Client: The target is the archaeal ParE toxin of the parDE type II toxin-antitoxin system: MLLNIMYEIRSIPLFDDVFSKIIPLNKQDDFKRRILKLSENPYAGKPLGYKYLREIKLDKFRVYYMVFDKEVIVLLITVSDKKTQKKTIDFIKQNTHLFKEIVKNINNKGVM

The starting antibody Fv, numbered sequentially along its heavy (HC) and light (LC) chains, is: VH: QVQLQESGPGLVKPSETLSLTCTVSGGYDTFDIWSWIRQPPGKGLEWIGYILYASITIYNPSLKSRVTISVDTAKNQFSLNLNSVTAADTAVYYCARLKLGDEDEEKPYNRMDVWGQGTPVTVSS VL: DIVMTQSPLSLPVTPGEPASMSCRSSQSLLSDIGLNYLDWYLQKPGQSPQLLIYLASNRASGVSDRFSGSGSGTNFTLKISRVEAEDVGVYYCMQRSLPPITFGPGTKVDIK

The two are predicted to dock like this:
């Protein structure tokens, strides 16, 4: 685009918990490095019906995230395997309003 | 069809822990959200909290320090523990399901569609 | 917390006549994808709440087409086109836009 903007990578507790439980320990550092590339290219993932809702494929797993251009944030939502992909996408789509409120609160921490 | 049934003691002494179990028959799905709600006698409904993905909990801030919701997926059950109860915790306790919508349905939206019949709990000496 | 209010708190009705009640929220329940996270429940005497309307206007399975919901943002209406004796009970609105989930105080519907 016009500028090389570095997005801040943030996660919600759901992501942290599922990632630690599902991703093999010996792959977690590699996956974290690959996820961090989203800070430079937040739209690298496949769109999931909305421009701001994306997935990247990491081996047999999918990482789901939302892009907030105004806040300059990538919010990591959760992880799935291929078998649970459809239901995970449905779950995220039906709860996007909750995730957006989380990002608003991040930007308003100094007010709270 | 999914059915929910609350179970647990109807009488709990002050300062003790209230423990309730909700049994899910007809299909437990980890993508549904499982909730606890209570209703004090003659009063309105108060949401206690819910659990998603069998592990991630969100609690009402008014109760967060005293409440734990957990799941036993092998038994198709989820449970409520409320510590340090007082008379103010006397209520009918309900479990409920927030069903994940399916894009193959006519309306692919989640909804809190199934409630248990409720279990009365009295906190008394 | 989002505060929910309902009006009237008591609604005497005559069978065969229409009835209407309102629900207001202290902040908007409308998401950016156009969904209003407002549900309506009926609690008949001695029973658990039953879902009537979800997301402001969608009738739940098995609910009579005499019930309809409308409204958006902070102002919502439940209508009964023709009241029946079985409609007696307390009608609650509930928001699930932002945790904690909160309920209105209820509109008690009784036969005159």
């Amino acid at each position: 685009m016009l500028l090389n903007i570095m997005y801040e990578i943030r996660s919600i507790p759901l992501f942290d918990d599922v990632f630690s439980k599902i991703i093999p320990l010996n792959k977690q550092d590699d996956f974290k490095r690959r996820i961090l590339k989203l800070s430079e290219n937040p739209y690298a993932g496949k769109p999931l019906g909305y421009k701001y809702l994306r997935e990247i494929k990491l081996d047999k797993f999918r990482v789901y995230y939302m892009v907030f251009d105004k806040e300059v944030i990538v919010l990591l939502i959760t992880v799935s395997d291929k078998k649970t992909q459809k239901k995970t996408i449905d779950f995220i789509k039906q709860n996007t309003h909750l995730f957006k409120e989380i990002v608003k609160n991040i930007n308003n921490k100094g007010v709270m | 069809q999914v059915q929910l049934q609350e179970s647990g003691p109807g009488l709990v002494k002050p300062s003790e822990t209230l423990s309730l179990t909700c049994t899910v028959s007809g299909g437990y799905d980890t993508f549904d959200i499982w909730s606890w709600i209570r209703q004090p006698p003659g009063k309105g409904l108060e949401w206690i909290g819910y659990i998603l993905y069998a592990s991630i909990t969100i609690y009402n801030p008014s109760l967060k320090s005293r409440v734990t919701i957990s799941v036993d997926t092998a038994k198709n059950q989820f449970s409520l523990n409320l510590n340090s109860v007082t008379a103010a915790d006397t209520a009918v306790y309900y479990c409920a399901r927030l069903k994940l919508g399916d894009e193959d349905e006519e309306k692919p939206y989640n909804r809190m569609d199934v409630w248990g019949q409720g279990t009365p709990v009295t906190v008394s000496s | 917390d989002i505060v929910m209010t309902q009006s009237p708190l008591s609604l005497p009705v005559t069978p065969g006549e229409p009835a209407s009640m309102s629900c207001r929220s202290s902040q908007s329940l409308l998401s950016d994808i156009g969904l209003n996270y407002l549900d309506w429940y009926l609690q008949k005497p001695g029973q658990s709440p039953q879902l009537l309307i979800y997301l402001a206007s969608n009738r739940a399975s098995g609910v009579s087409d005499r019930f309809s919901g409308s409204g958006s943002g902070t102002n919502f209406t439940l209508k009964i086109s023709r009241v029946e004796a079985e409609d007696v009970g307390v009608y609650y609105c509930m928001q699930r836009s932002l945790p904690p989930i909160t309920f209105g105080p209820g509109t008690k519907v009784d036969i005159k």

Consultant: All structures and binding changes here come from a model's prediction of each variant's interface, not from measurement.

Client: What happens with HC F31→N and LC Y37→S?

Consultant: The pair is predicted to be severely damaging. In the starting design, HC F31 in CDR-H1 rests against target K87, T88 and F91, while LC Y37 in CDR-L1 touches and hydrogen-bonds to target H97. The variant cannot be placed reliably, so its contacts are unknown. Trading aromatic rings for small polar groups probably removes useful surface, though either substitution could be responsible.

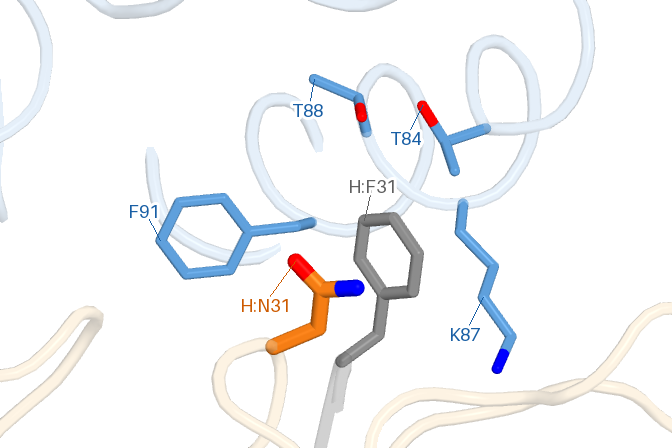
HC F31→N beside target T84, K87, T88 and F91, with the old side chain gray, the new one orange and the target's residues blue. Here and below, any dashes link polar atoms that lie close in one sampled model; the description keeps to bonds found in a majority of the models.

Client: What about HC E103→S and HC N110→T, both in CDR-H3?

Consultant: This variant ranks far worse than the start. HC E103 lies near the like-charged target D90, so serine might seem a relief. HC N110, however, sits against target Q94 and makes a backbone hydrogen bond with it, which a branched threonine could disturb. That is only a guess, since the model finds no dependable binding arrangement.

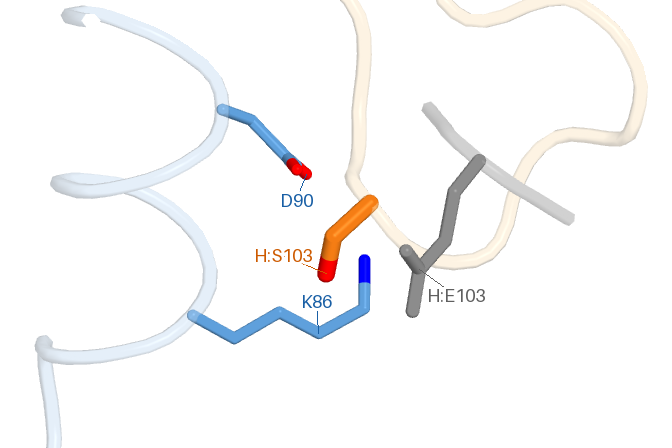
HC E103→S near target K86 and D90, with the variant overlaid on the earlier design's pose.

Client: And HC E106→D with HC N110→Q, in the same loop?

Consultant: The predicted effect is positive, making this the best design so far. HC Q110 keeps asparagine's contacts with target Q94 and adds a hydrogen bond to target N95, plausibly because its amide reaches farther. HC 106 has no lasting target contact before or after. Elsewhere, HC E103 meets target K87, HC G101 loses its backbone bond to target Q94, and HC D102 leaves both its salt bridge with target K86 and its unfavorable spot near target D90. The gain may therefore involve the whole loop.

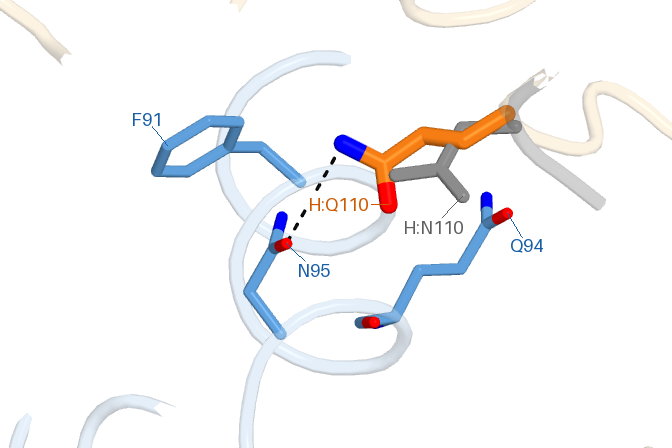
HC N110→Q with target F91, Q94 and N95.

Client: Building on that, what do HC A54→K and HC P108→Y do?

Consultant: They are predicted to stabilize the complex greatly, and both carry forward. In CDR-H2, HC A54 makes no consistent contact, whereas lysine forms a salt bridge with target D17. In CDR-H3, HC Y108 retains proline's backbone bond to target Q94, adds one to target D90, and lies along target K86, K87 and D90. HC D106 also gains a backbone bond to target K86. Charge pairing and broader helix coverage both look useful, but their shares cannot be separated.

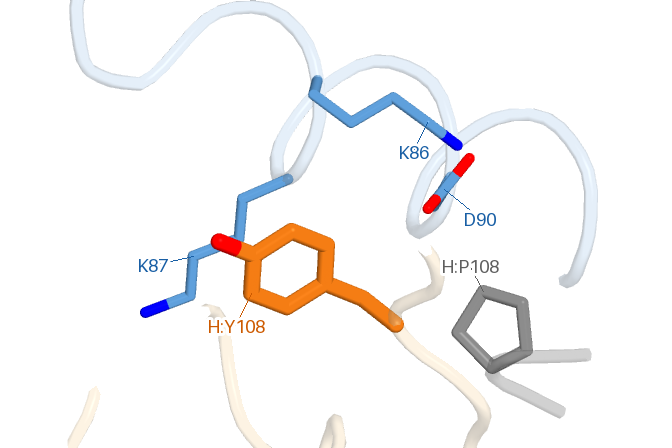
HC P108→Y with target K86, K87 and D90.

Client: How do HC F31→L, HC L100→F, HC D106→E and LC S97→L fare?

Consultant: They are expected to hurt badly. HC L31 keeps target F91 but loses K87 and T88. In CDR-H3, HC F100 adds target D90 to leucine's contacts with K87 and F91, and HC E106 preserves the backbone bond to target K86. LC L97 in CDR-L3 presses more fully against target H97. Meanwhile, HC Y108 loses its bond to target D90, and HC Q110 its packing against target Q94. A rigid ring at HC 100 may crowd the loop, though no substitution is tested alone.

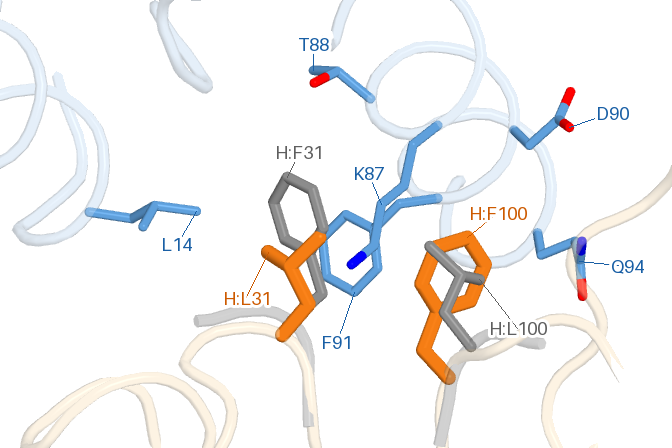
HC L100→F and HC F31→L with target L14, K87, T88, D90, F91 and Q94.

Client: Next, HC D29→L, HC Y53→R, HC S55→L and HC Y108→F?

Consultant: The predicted effect is strongly negative, and the resulting geometry is too uncertain to read. Leucine cannot make the salt bridge between HC D29 in CDR-H1 and target K87. Arginine replaces a CDR-H2 ring that covers target P13 and L14 and hydrogen-bonds to D17, and it puts another positive charge beside HC K54. HC S55 only grazes target P13, and HC F108 lacks just the hydroxyl of the tyrosine lying along target K86, K87 and D90. The charge changes are plausible causes, but unproven.

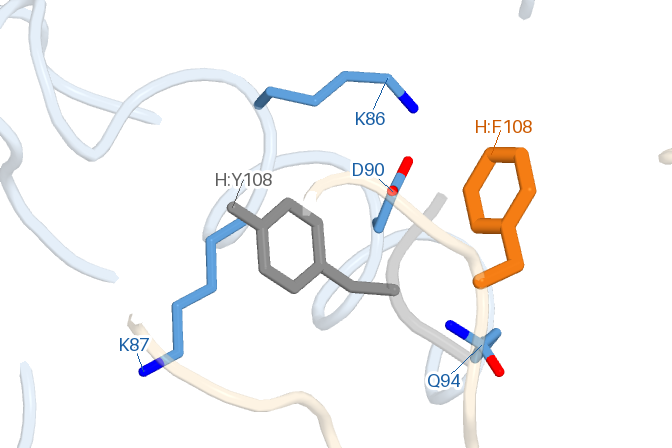
HC Y108→F near target K86, K87, D90 and Q94, with the variant overlaid on the earlier design's pose.

Client: What of HC S55→L, HC I56→Y, HC L100→W and LC S97→Y?

Consultant: This set ranks far below the best design so far. HC L55 now meets target P13, and LC Y97 gains packing and a backbone bond with target H97. But HC Y56 in CDR-H2 keeps only target I102, losing I12 and L98, and HC W100 trades target K87 for D90 and Q94 while staying on F91. HC Y50 loses target L98, and HC L52 loses target F91. Despite new contacts elsewhere, the added bulk seems to displace existing hydrophobic packing.

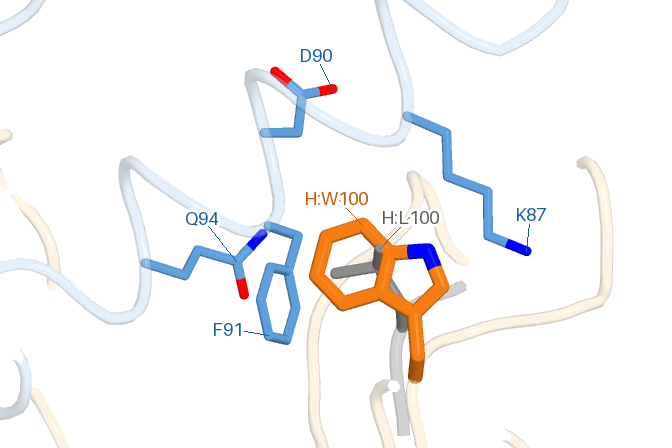
HC L100→W with target K87, D90, F91 and Q94.

Client: How about HC F31→L, HC I56→S, HC L100→M and LC I33→D?

Consultant: The combination is predicted to be advantageous and becomes the best design so far. HC M100 keeps target K87 and F91 and adds D90, as phenylalanine does, but its flexible chain may fit more easily. In CDR-L1, LC D33 swaps packing against target Y50 and K93 for a backbone bond to Y50. HC L31 again holds only target F91, and HC S56 merely brushes the hydrophobic patch that isoleucine contacts. HC I33 gains target F91, and LC S97 a backbone bond to target H97, although HC Q110 packs less against target Q94. No substitution earns individual credit, but HC F31→L is evidently not ruinous in itself.

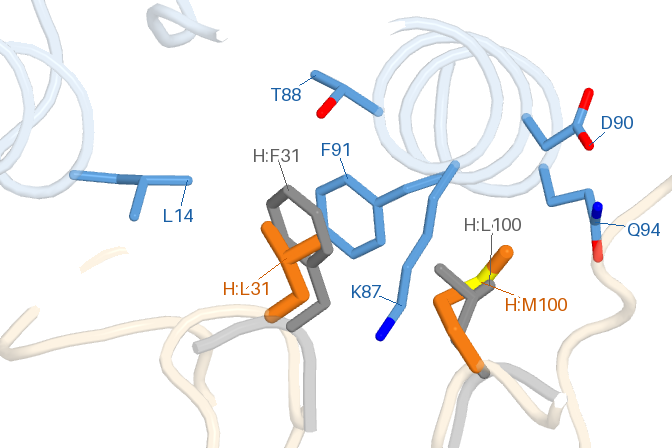
HC L100→M and HC F31→L with target L14, K87, T88, D90, F91 and Q94.

Client: From there, what do HC I58→L and LC S97→V change?

Consultant: They are predicted to be tolerated, with no real gain, so neither is kept. HC L58 in CDR-H2 contacts target L98 and E101 just as isoleucine does. LC V97 retains the bond to target H97, which runs through the backbone and so need not depend on serine's hydroxyl.

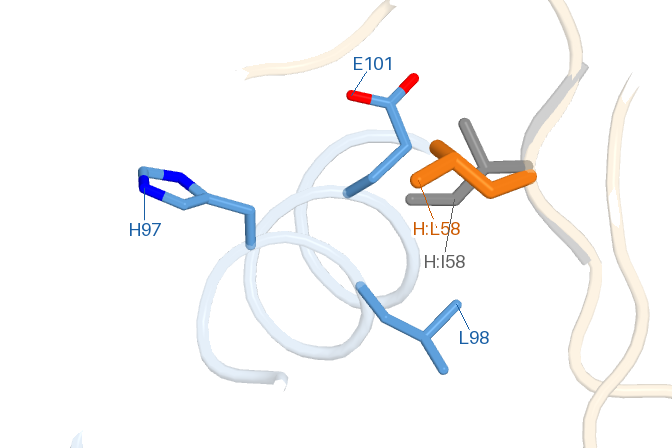
HC I58→L with target H97, L98 and E101.

Client: And HC I33→L with HC S55→A?

Consultant: The variant ranks about the same and is not adopted. In CDR-H1, HC L33 gives up target F91 and only skims N95 and L98. HC A55, like serine, hardly reaches target P13. Other binder residues also cover target F91, which may explain why the loss matters little.

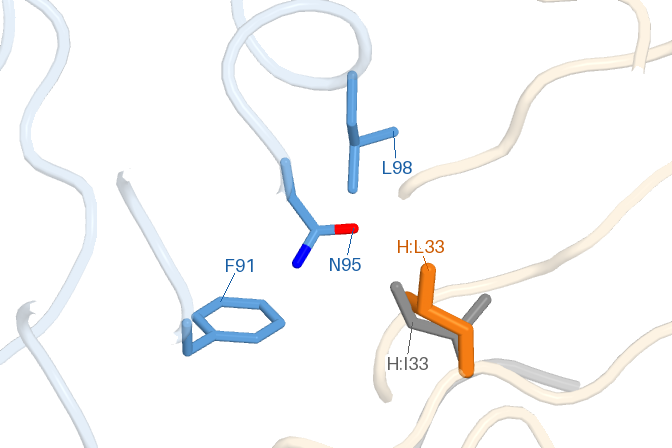
HC I33→L with target F91, N95 and L98.

Client: What follows from HC Y53→N and LC L98→Q?

Consultant: The predicted effect is neutral, leaving the best design so far unchanged. HC N53 packs less against target D17 but still hydrogen-bonds to it and contacts P13 and L14, while HC L31 picks up target L14. In CDR-L3, LC Q98 lies against target H97 as leucine does. Smaller or more polar residues apparently suffice here if those contacts survive.

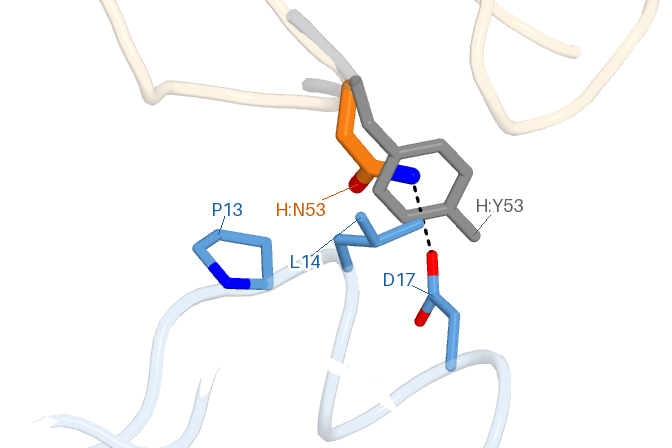
HC Y53→N with target P13, L14 and D17.

Client: Suppose HC L31→M is paired with HC I58→L?

Consultant: That is expected neither to help nor to hurt, and it is not carried forward. HC M31 reaches target K87 and T88 as well as F91, like the original phenylalanine, and HC L58 again keeps target L98 and E101. However, HC I33 loses target F91 and LC L98 loses target H97, so gains and losses may cancel.

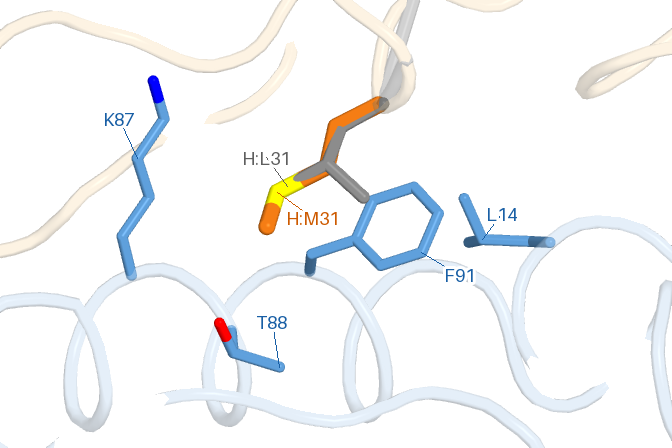
HC L31→M with target L14, K87, T88 and F91.

Client: What about HC T57→Y, HC Q110→K, LC D32→V and LC P99→T?

Consultant: Together they are predicted to destabilize the complex sharply. HC K110 keeps the backbone bond to target Q94 but loses glutamine's bond to N95, placing a charge where an amide seems well suited. The other replacements keep their partners: HC Y57 in CDR-H2 grazes target L98, LC V32 in CDR-L1 meets target Y50, and LC T99 in CDR-L3 meets target H97. Packing also drops between HC I33 and target F91, LC L35 and target Q94, and LC L98 and target H97. The lysine is one suspect, and losing proline might loosen CDR-L3.

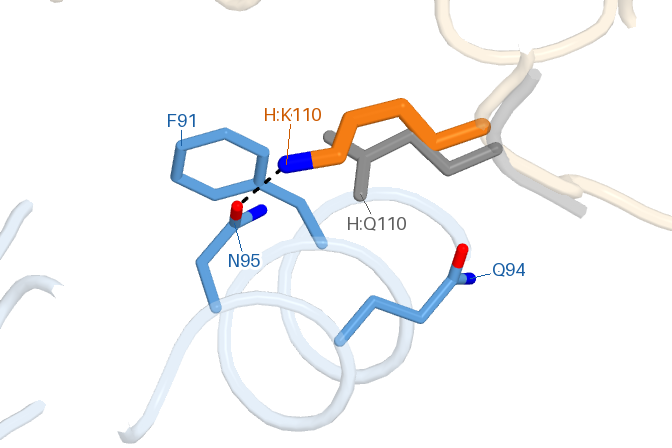
HC Q110→K with target F91, Q94 and N95.

Client: And HC Y50→G, HC L98→Y, LC L55→H and LC L98→I?

Consultant: These rank much worse, with no trustworthy complex to inspect. Glycine removes the CDR-H2 ring resting on target L98. HC L98 in CDR-H3 scarcely contacts target N95, so tyrosine may lack room or disturb the binder itself. LC L55 in CDR-L2 only brushes target Q94, and LC L98 lies against target H97. The blame cannot be assigned among them.

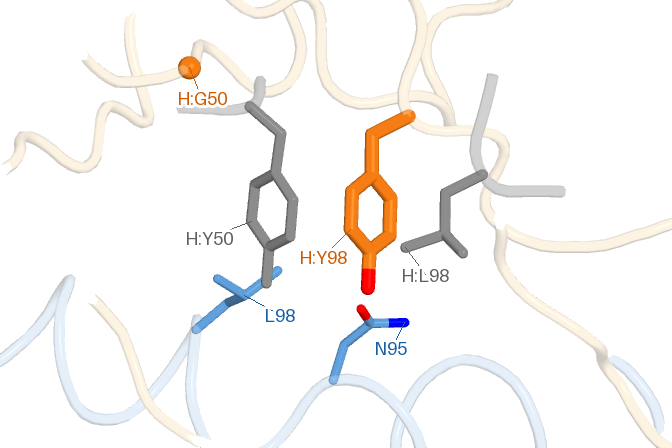
HC L98→Y and HC Y50→G with target N95 and L98.

Client: Which design is best overall?

Consultant: The one carrying HC F31→L, A54→K, I56→S, L100→M, E106→D, P108→Y and N110→Q, plus LC I33→D. It ranks far better than the start, with a confidently predicted interface, and its sequence is: VH: QVQLQESGPGLVKPSETLSLTCTVSGGYDTLDIWSWIRQPPGKGLEWIGYILYKSSTIYNPSLKSRVTISVDTAKNQFSLNLNSVTAADTAVYYCARLKMGDEDEDKYYQRMDVWGQGTPVTVSS VL: DIVMTQSPLSLPVTPGEPASMSCRSSQSLLSDDGLNYLDWYLQKPGQSPQLLIYLASNRASGVSDRFSGSGSGTNFTLKISRVEAEDVGVYYCMQRSLPPITFGPGTKVDIK

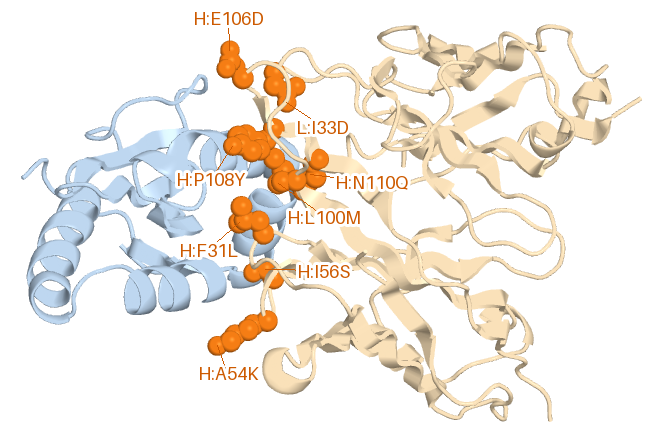
The whole final complex, with the target pale blue, the binder pale orange and side chains that differ from the start as orange spheres.

Client: What does this target want from a binder?

Consultant: The predictions favor hydrophobic coverage of target F91 and L98, surrounded by matched polar contacts. HC L31, I33, L52 and M100 gather around target F91, while HC Y50, L52 and I58 cover target L98. Leucine or methionine suits HC 31, and a flexible, nonaromatic side chain suits HC 100. HC Y108 lies along the helix at target K86 to D90, and the HC Q110 amide reaches target N95 beside a backbone bond to Q94. HC 53 can be tyrosine or asparagine, either hydrogen-bonding to target D17, while CDR-L1 meets target Y50 and Q94, and CDR-L3 meets target H97.

Charges pair at the edges: HC K54 with target D17, HC D29 with target K87, HC E103 with target K86, and framework HC K64 with target E101. The predictions argue against large rings at HC 56 or 100, threonine or lysine at HC 110, removing the charge at HC 29, and stripping the rings from HC Y50 or LC Y37. Each of those warnings rests on variants with several substitutions, so it remains an inference.